Interviewer: The target is the ERAP1_C domain-containing protein of Taenia asiatica, possibly just one domain of it: MNPDAINFYRVHYDPPMMKVIVEAIGRGTVPERDRISLLDDQFALARAGFQRLDRVLQFCRAFVGETRYSVWSVLSDGLAQVRTLLEEASYPVGDQVVFPEPSKEICGLNRLYIELALPVYEKIGFEPTSADSNNDRLLRPIIISILGRIGHGDVISKAQTAFERHYAAMT

The starting design is a 72-residue minibinder: SALEKLFKQSEELLKYYERLIARDEAAAAADDDDGDDGRRKVRRRKDAYNYLKVPIKILFRALIRQEAEARQ

Structure prediction before any mutation:
């Protein structure tokens, strides 16, 4: 007997339950471990074809306000996988353009990246500080990498300044 | 090219930190006194080394994007 075949027809997260879960995440009442598991499940369901990508991305919007690096690591990895799928669908093998104009789907993903990452970036900043917690030290590279990947101007400018400062100090 | 310049400069910078870390690790290992200062110095340099990789990667992506746009 194959339980997965049975679940194929019946097991999607109940929409009313998903609404309750999303609201609880927004209130900050969902434990870190459960937030990780919920993200893992949603991305796994999308990879298996049991969940639509647009619904997974909409679920990710509940994580506005997320500050734990462990949760961000799962979120960032999952969104990177989605980005790869969308890029493959938009730019088939043999395309000679290295950095093509973003598709509508990629533009939407970039807006989601900004929605989730920019508030964290405004709080922790680009440069490490002596006031950083361990969480801040692990989170900052995740956040600035996301914003840098999508071409966020302040992040690129500050990356240039930081590089120039360290290079000059080496001489 | 700008990409070649960034590659050379970033390689120089990262190798510089690698040399400093190796030097400071050797000094800490040779010290018979029980001092935390050597270990903290090595940790700070390793943190700076790992931090620098992120700005460097961001800059590479930005230059690659800029060069690709110029060729279209």

Where do they meet?

Designer: On a mostly helical surface. The binder's first helix lies against the target's Phe163, His166, Tyr167 and Met170. Its second runs past the target's Phe126, Pro128, Ile144, Ile156 and Ala159 to Phe99, in a loop. All structures and binding outcomes here are computer predictions, not measurements.

Interviewer: What do Glu12→Ile and Ile64→Val do together?

Designer: The binder's Glu12 hydrogen-bonds to the target's Tyr167, and its Ile64 rests on Phe99. Predicted binding is weaker than for the starting design, our baseline. Ile12 touches Met170 instead, while Val64 still reaches Phe99. Neither change can be singled out.

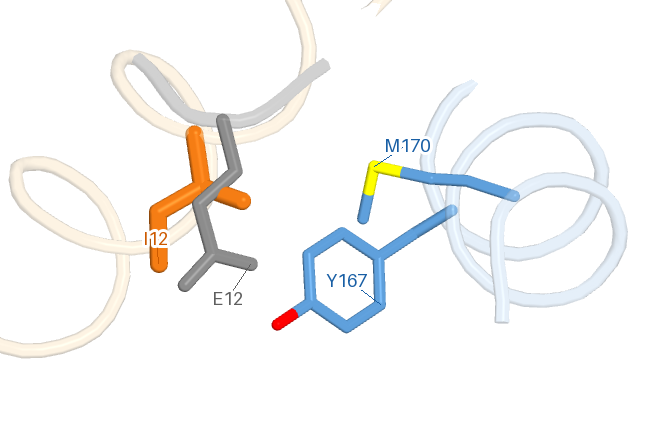
Glu12→Ile near Tyr167 and Met170, with the old side chain gray, the new one orange and target residues blue. Each close-up shows one of several predicted models, with close polar atoms joined by dashes; only those that persist from model to model count as bonds in the text.

Interviewer: And Phe60→Ala with Leu63→Val?

Designer: Neither of these second-helix residues has a lasting target contact. The mutant scores below the baseline. The replacements make none either, and the binder's Ser10 loses Phe163. The larger side chains may support the binder's own fold.

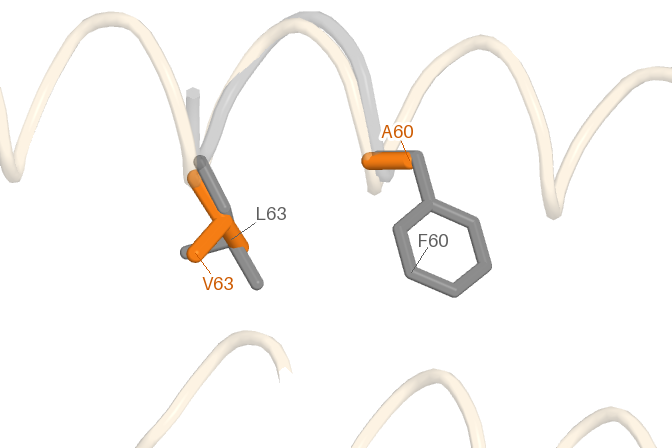
Phe60→Ala and Leu63→Val, with no target residue near enough to draw.

Interviewer: What about Tyr51→Val?

Designer: Tyr51 hydrogen-bonds to the target's Glu127 and leans on Pro128. The predicted effect is strongly negative. Valine only grazes Pro128. Along the helix, Val54 gains Ser145, but Ile58 loses Ile144 and Val155, and Ala62 loses Ile156. In this setting, the shorter side chain seems unable to reach the loop properly.

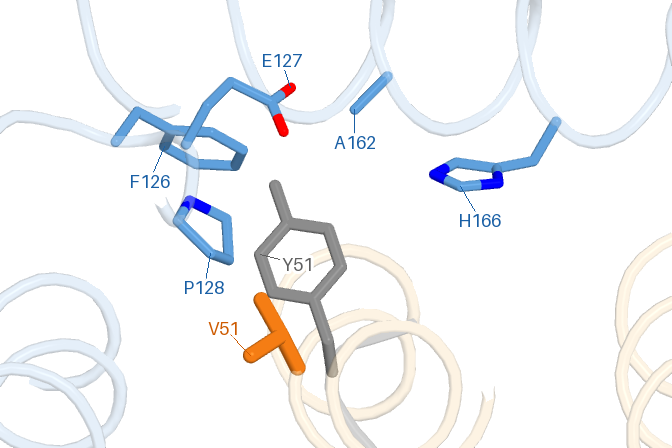
Tyr51→Val among Phe126, Glu127, Pro128, Ala162 and His166.

Interviewer: How about Ile56→Ala with Leu59→Pro?

Designer: Both original residues touch the target's Phe163, and Leu59 also covers Ala159 and Gln160. This mutant scores far below the baseline, and no reliable bound arrangement emerges. Proline can disrupt a helix and alanine removes hydrophobic surface, so either could contribute.

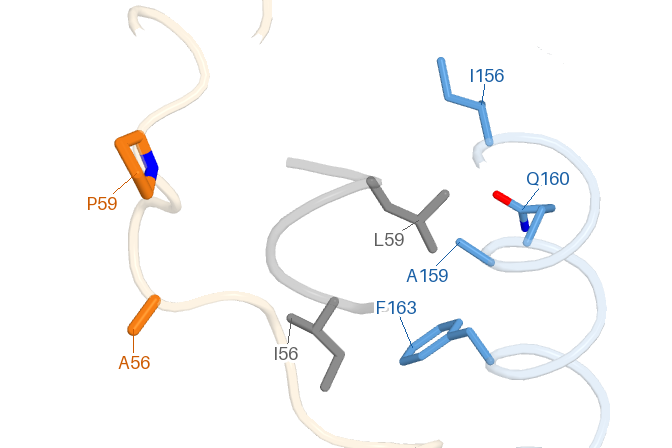
Ile56→Ala and Leu59→Pro laid onto the baseline's pose, beside Ile156, Ala159, Gln160 and Phe163.

Interviewer: What does Ile64→Lys do?

Designer: It replaces a hydrophobic contact with the target's Phe99. Predicted binding is about the same. Lysine hardly reaches the ring, so that contact appears dispensable.

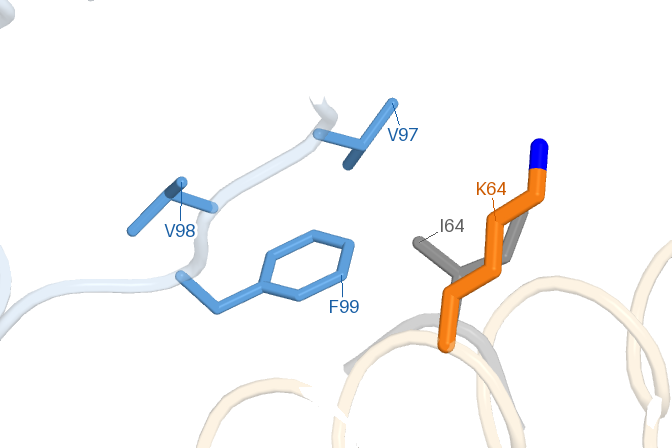
Ile64→Lys beside Val97, Val98 and Phe99.

Interviewer: And Glu12→Lys?

Designer: That reverses the charge of the residue bonded to the target's Tyr167. The predicted effect is neutral. Lys12 lies against Met170, as isoleucine does. Losing the hydrogen bond is therefore unlikely to explain the first mutant by itself.

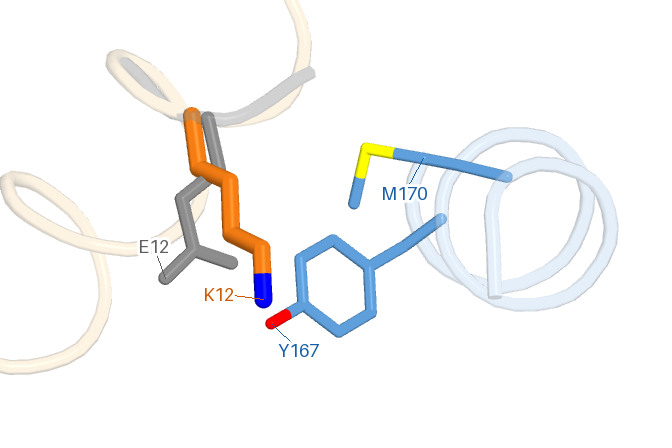
Glu12→Lys near Tyr167 and Met170.

Interviewer: What happens with Ala48→Thr and Pro55→Ala?

Designer: Ala48 has no regular partner, while Pro55 sits on the target's Phe126 and Ala159. The pair is predicted to improve binding and becomes the baseline. Ala55 keeps both contacts, and Thr48 brushes His166. The binder's Asp47 gains a salt bridge to Arg137, which Arg43 also touches despite their like charges, while Ile58 loses Ile144. Removing a proline may let the helix settle better, though neither change appears alone.

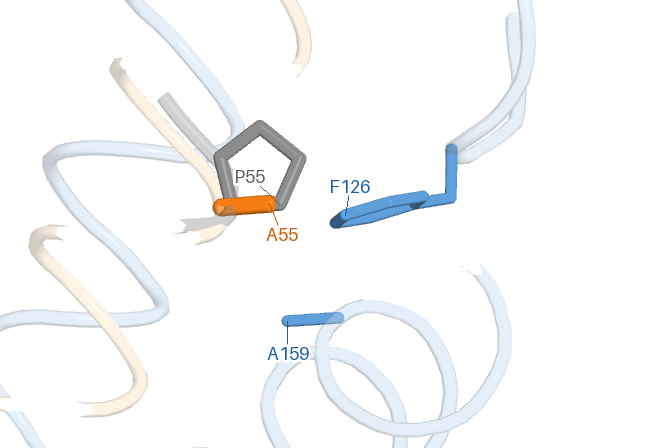
Pro55→Ala against Phe126 and Ala159.

Interviewer: What about Arg43→Lys on that baseline?

Designer: Arg43 lies against the target's Arg137, positive beside positive. The mutant scores about level. Lysine preserves both the contact and the charge, which probably explains it.

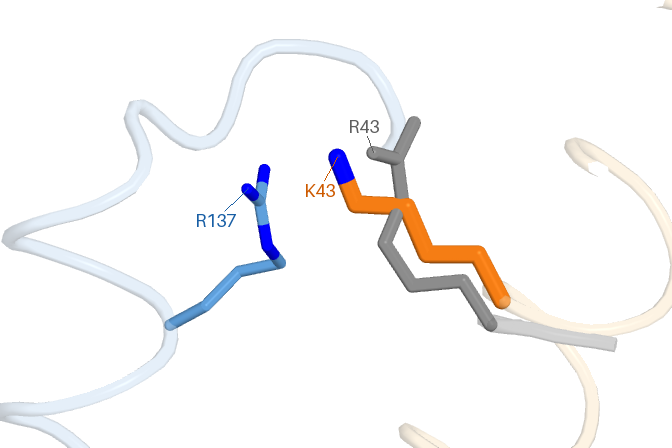
Arg43→Lys beside Arg137.

Interviewer: And Tyr51→Val, now alongside Thr48 and Ala55?

Designer: Here Tyr51 touches the target's Phe126, Glu127, Pro128 and Ala162, still hydrogen-bonding to Glu127. Predicted binding is stronger, and Val51 joins the baseline. Valine gives up the bond but nestles against Phe126, Pro128 and Arg140. The changes at 48 and 55 presumably seat the helix so that a compact side chain fits. The same change can thus have opposite predicted effects with different neighbors.

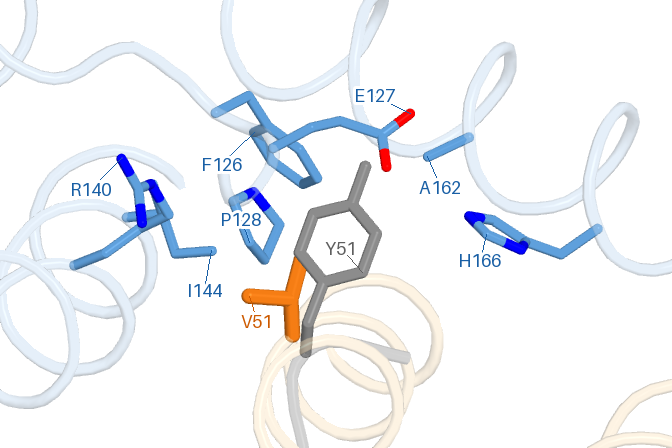
Tyr51→Val among Phe126, Glu127, Pro128, Arg140, Ile144, Ala162 and His166.

Interviewer: What does Ser10→Gln do?

Designer: Ser10, in the first helix, touches the target's Phe163. Predicted binding is essentially unchanged. Glutamine keeps that contact, suggesting room for a longer neutral side chain.

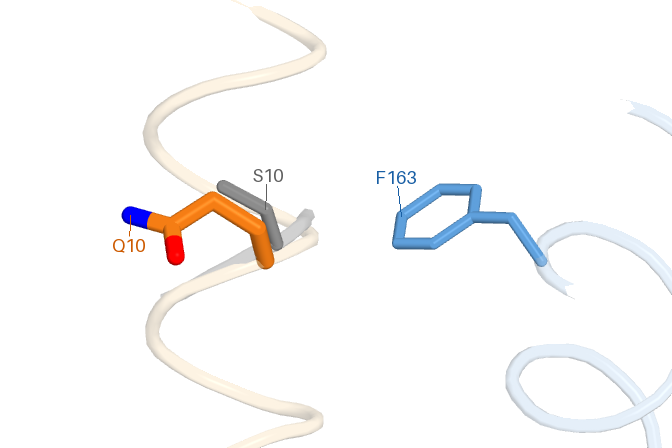
Ser10→Gln beside Phe163.

Interviewer: And Ser10→Asp with Arg61→Leu?

Designer: Besides Ser10's contact with Phe163, this involves Arg61, which now lies on the target's Phe99 and Arg149 and hydrogen-bonds to the latter's backbone. The pair is predicted to impair binding severely. Asp10 loses Phe163, Leu61 keeps only Phe99, and Ala55 loses Phe126. A negative charge may be unwelcome beside the Phe163 ring, but the two changes aren't separated.

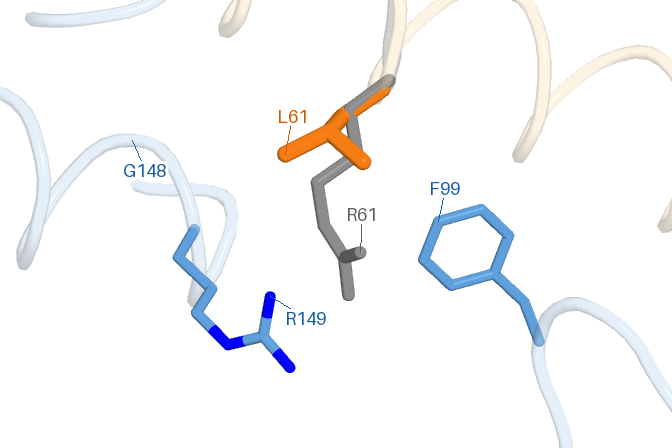
Arg61→Leu near Phe99, Gly148 and Arg149.

Interviewer: What about Arg61→Asn alone?

Designer: It replaces that same arginine on Phe99 and Arg149. The mutant scores about even with the baseline. Asn61 holds no consistent target contact, so the arginine's interactions look optional. The previous drop more likely comes from Asp10, leucine itself, or their combination.

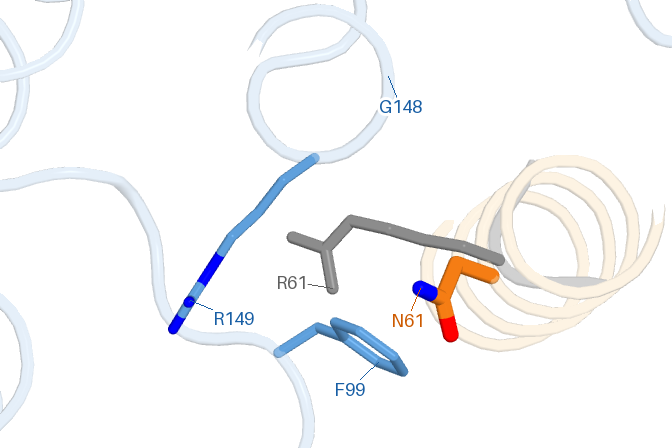
Arg61→Asn near Phe99, Gly148 and Arg149.

Interviewer: How do Leu52→Trp and Leu59→Phe fare?

Designer: Leu52 rests on the target's His166, and Leu59 on Ala159, Gln160 and Phe163. Predicted binding is much weaker. Trp52 retains His166, but Phe59 loses Ala159, and Arg61 comes away from Arg149. One or both rings may be too bulky for the helix to lie close.

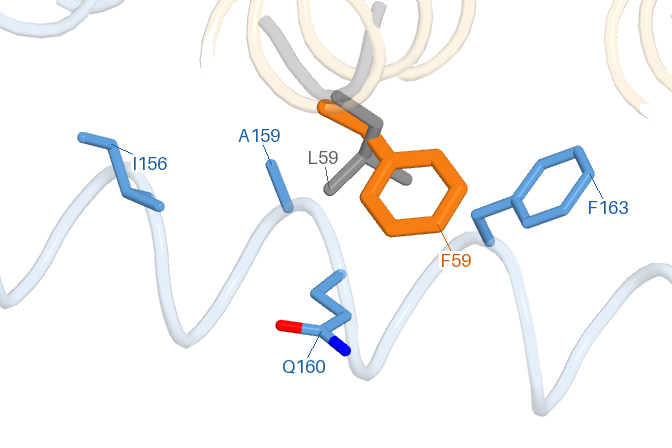
Leu59→Phe among Ile156, Ala159, Gln160 and Phe163.

Interviewer: And Arg43→Lys with Val51→Ala?

Designer: Arg43 touches the target's Arg137, while Val51 meets Phe126, Pro128 and Arg140. The predicted effect is negative. Lys43 stays on Arg137, but Ala51 loses all its partners. Asp47 also loses Pro128, Ala55 loses Phe126, and Arg61 loses its backbone bond. Alanine is probably too small here.

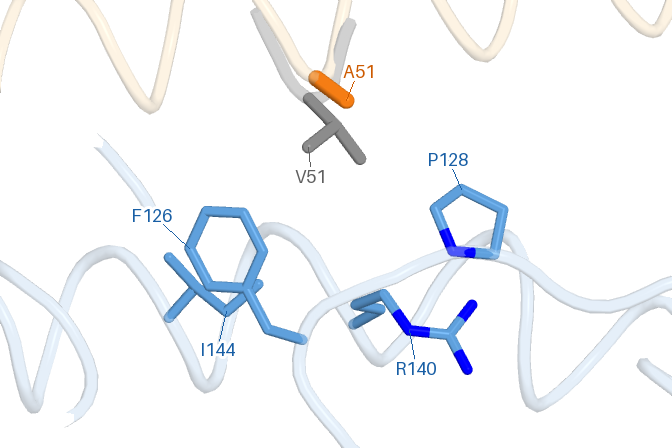
Val51→Ala among Phe126, Pro128, Arg140 and Ile144.

Interviewer: What does Arg43→Lys do alone on this baseline?

Designer: The arginine again starts against Arg137. There is no appreciable predicted effect, and lysine makes the same contact. That points to Val51→Ala as the costly change in the preceding pair.

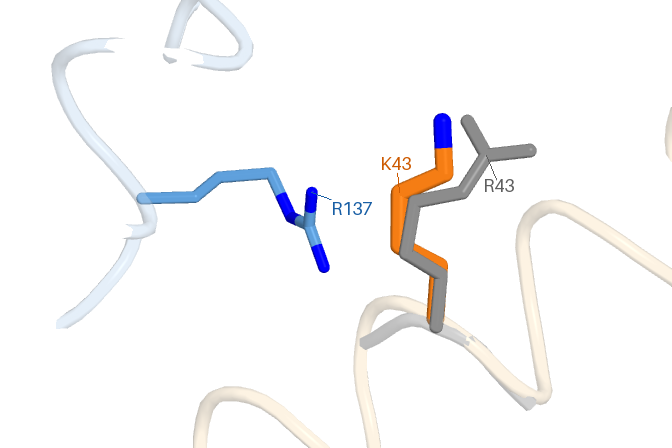
Arg43→Lys next to Arg137.

Interviewer: What about Tyr17→His with Leu59→Val?

Designer: Tyr17 hydrogen-bonds to the target's His166, and Leu59 spans Ala159, Gln160 and Phe163. Predicted binding holds roughly steady. His17 only skims His166, and Val59 keeps Ala159 and Gln160 but not Phe163. Elsewhere, Gln9 loses Phe163, Ala55 loses Phe126, and Arg61 no longer rests on Arg149. The contacts don't explain why these losses cost so little.

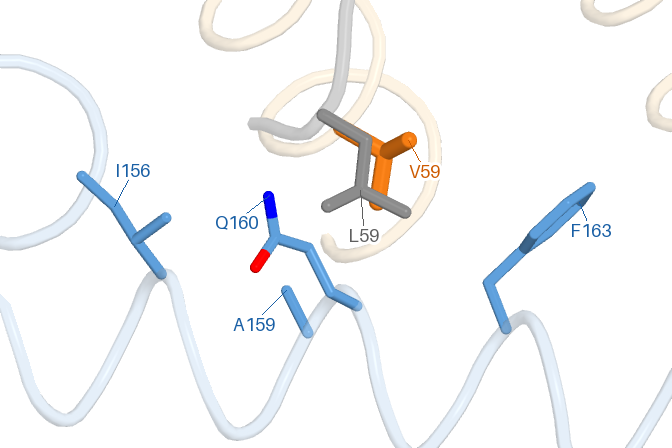
Leu59→Val among Ile156, Ala159, Gln160 and Phe163.

Interviewer: Which design comes out best overall?

Designer: The one carrying Ala48→Thr, Pro55→Ala and Tyr51→Val. It scores above the start, with a confidently predicted interface: SALEKLFKQSEELLKYYERLIARDEAAAAADDDDGDDGRRKVRRRKDTYNVLKVAIKILFRALIRQEAEARQ

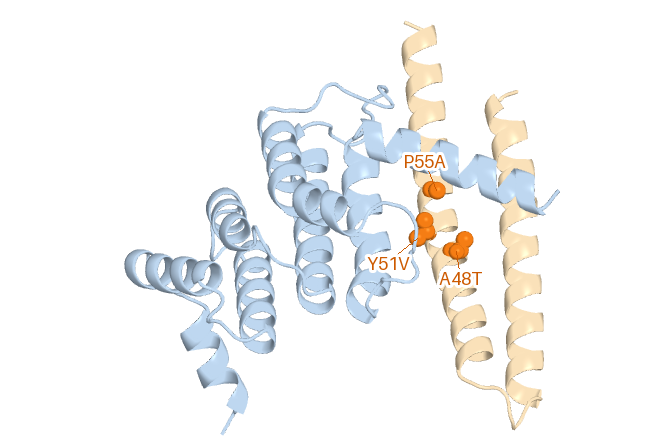
The final complex, with the target pale blue, the binder pale orange and side chains that differ from the start as orange spheres.

Interviewer: So what does this target want from a binder?

Designer: The predictions favor two helices presenting moderately sized hydrophobic side chains. The binder's Leu6, Leu13, Ile56 and Leu59 gather around the target's Phe163, with Leu52 on His166 and Ile58 on Ile156 and Ala159, though none is varied alone. The clearest preference is valine at 51, against Phe126 and Pro128, provided Thr48 and Ala55 accompany it. That design also pairs Asp47 with the target's Arg137.

Position 10 accepts serine or glutamine, 43 takes either arginine or lysine, and the original contacts of 12, 61 and 64 appear individually expendable. The predictions disfavor alanine at 51. They also warn against several changes seen only in pairs: Pro59 with Ala56, aromatic rings at 52 and 59, Asp10 with Leu61, Ile12 with Val64, and trimming Phe60 and Leu63, even though those two make no steady contact with the target.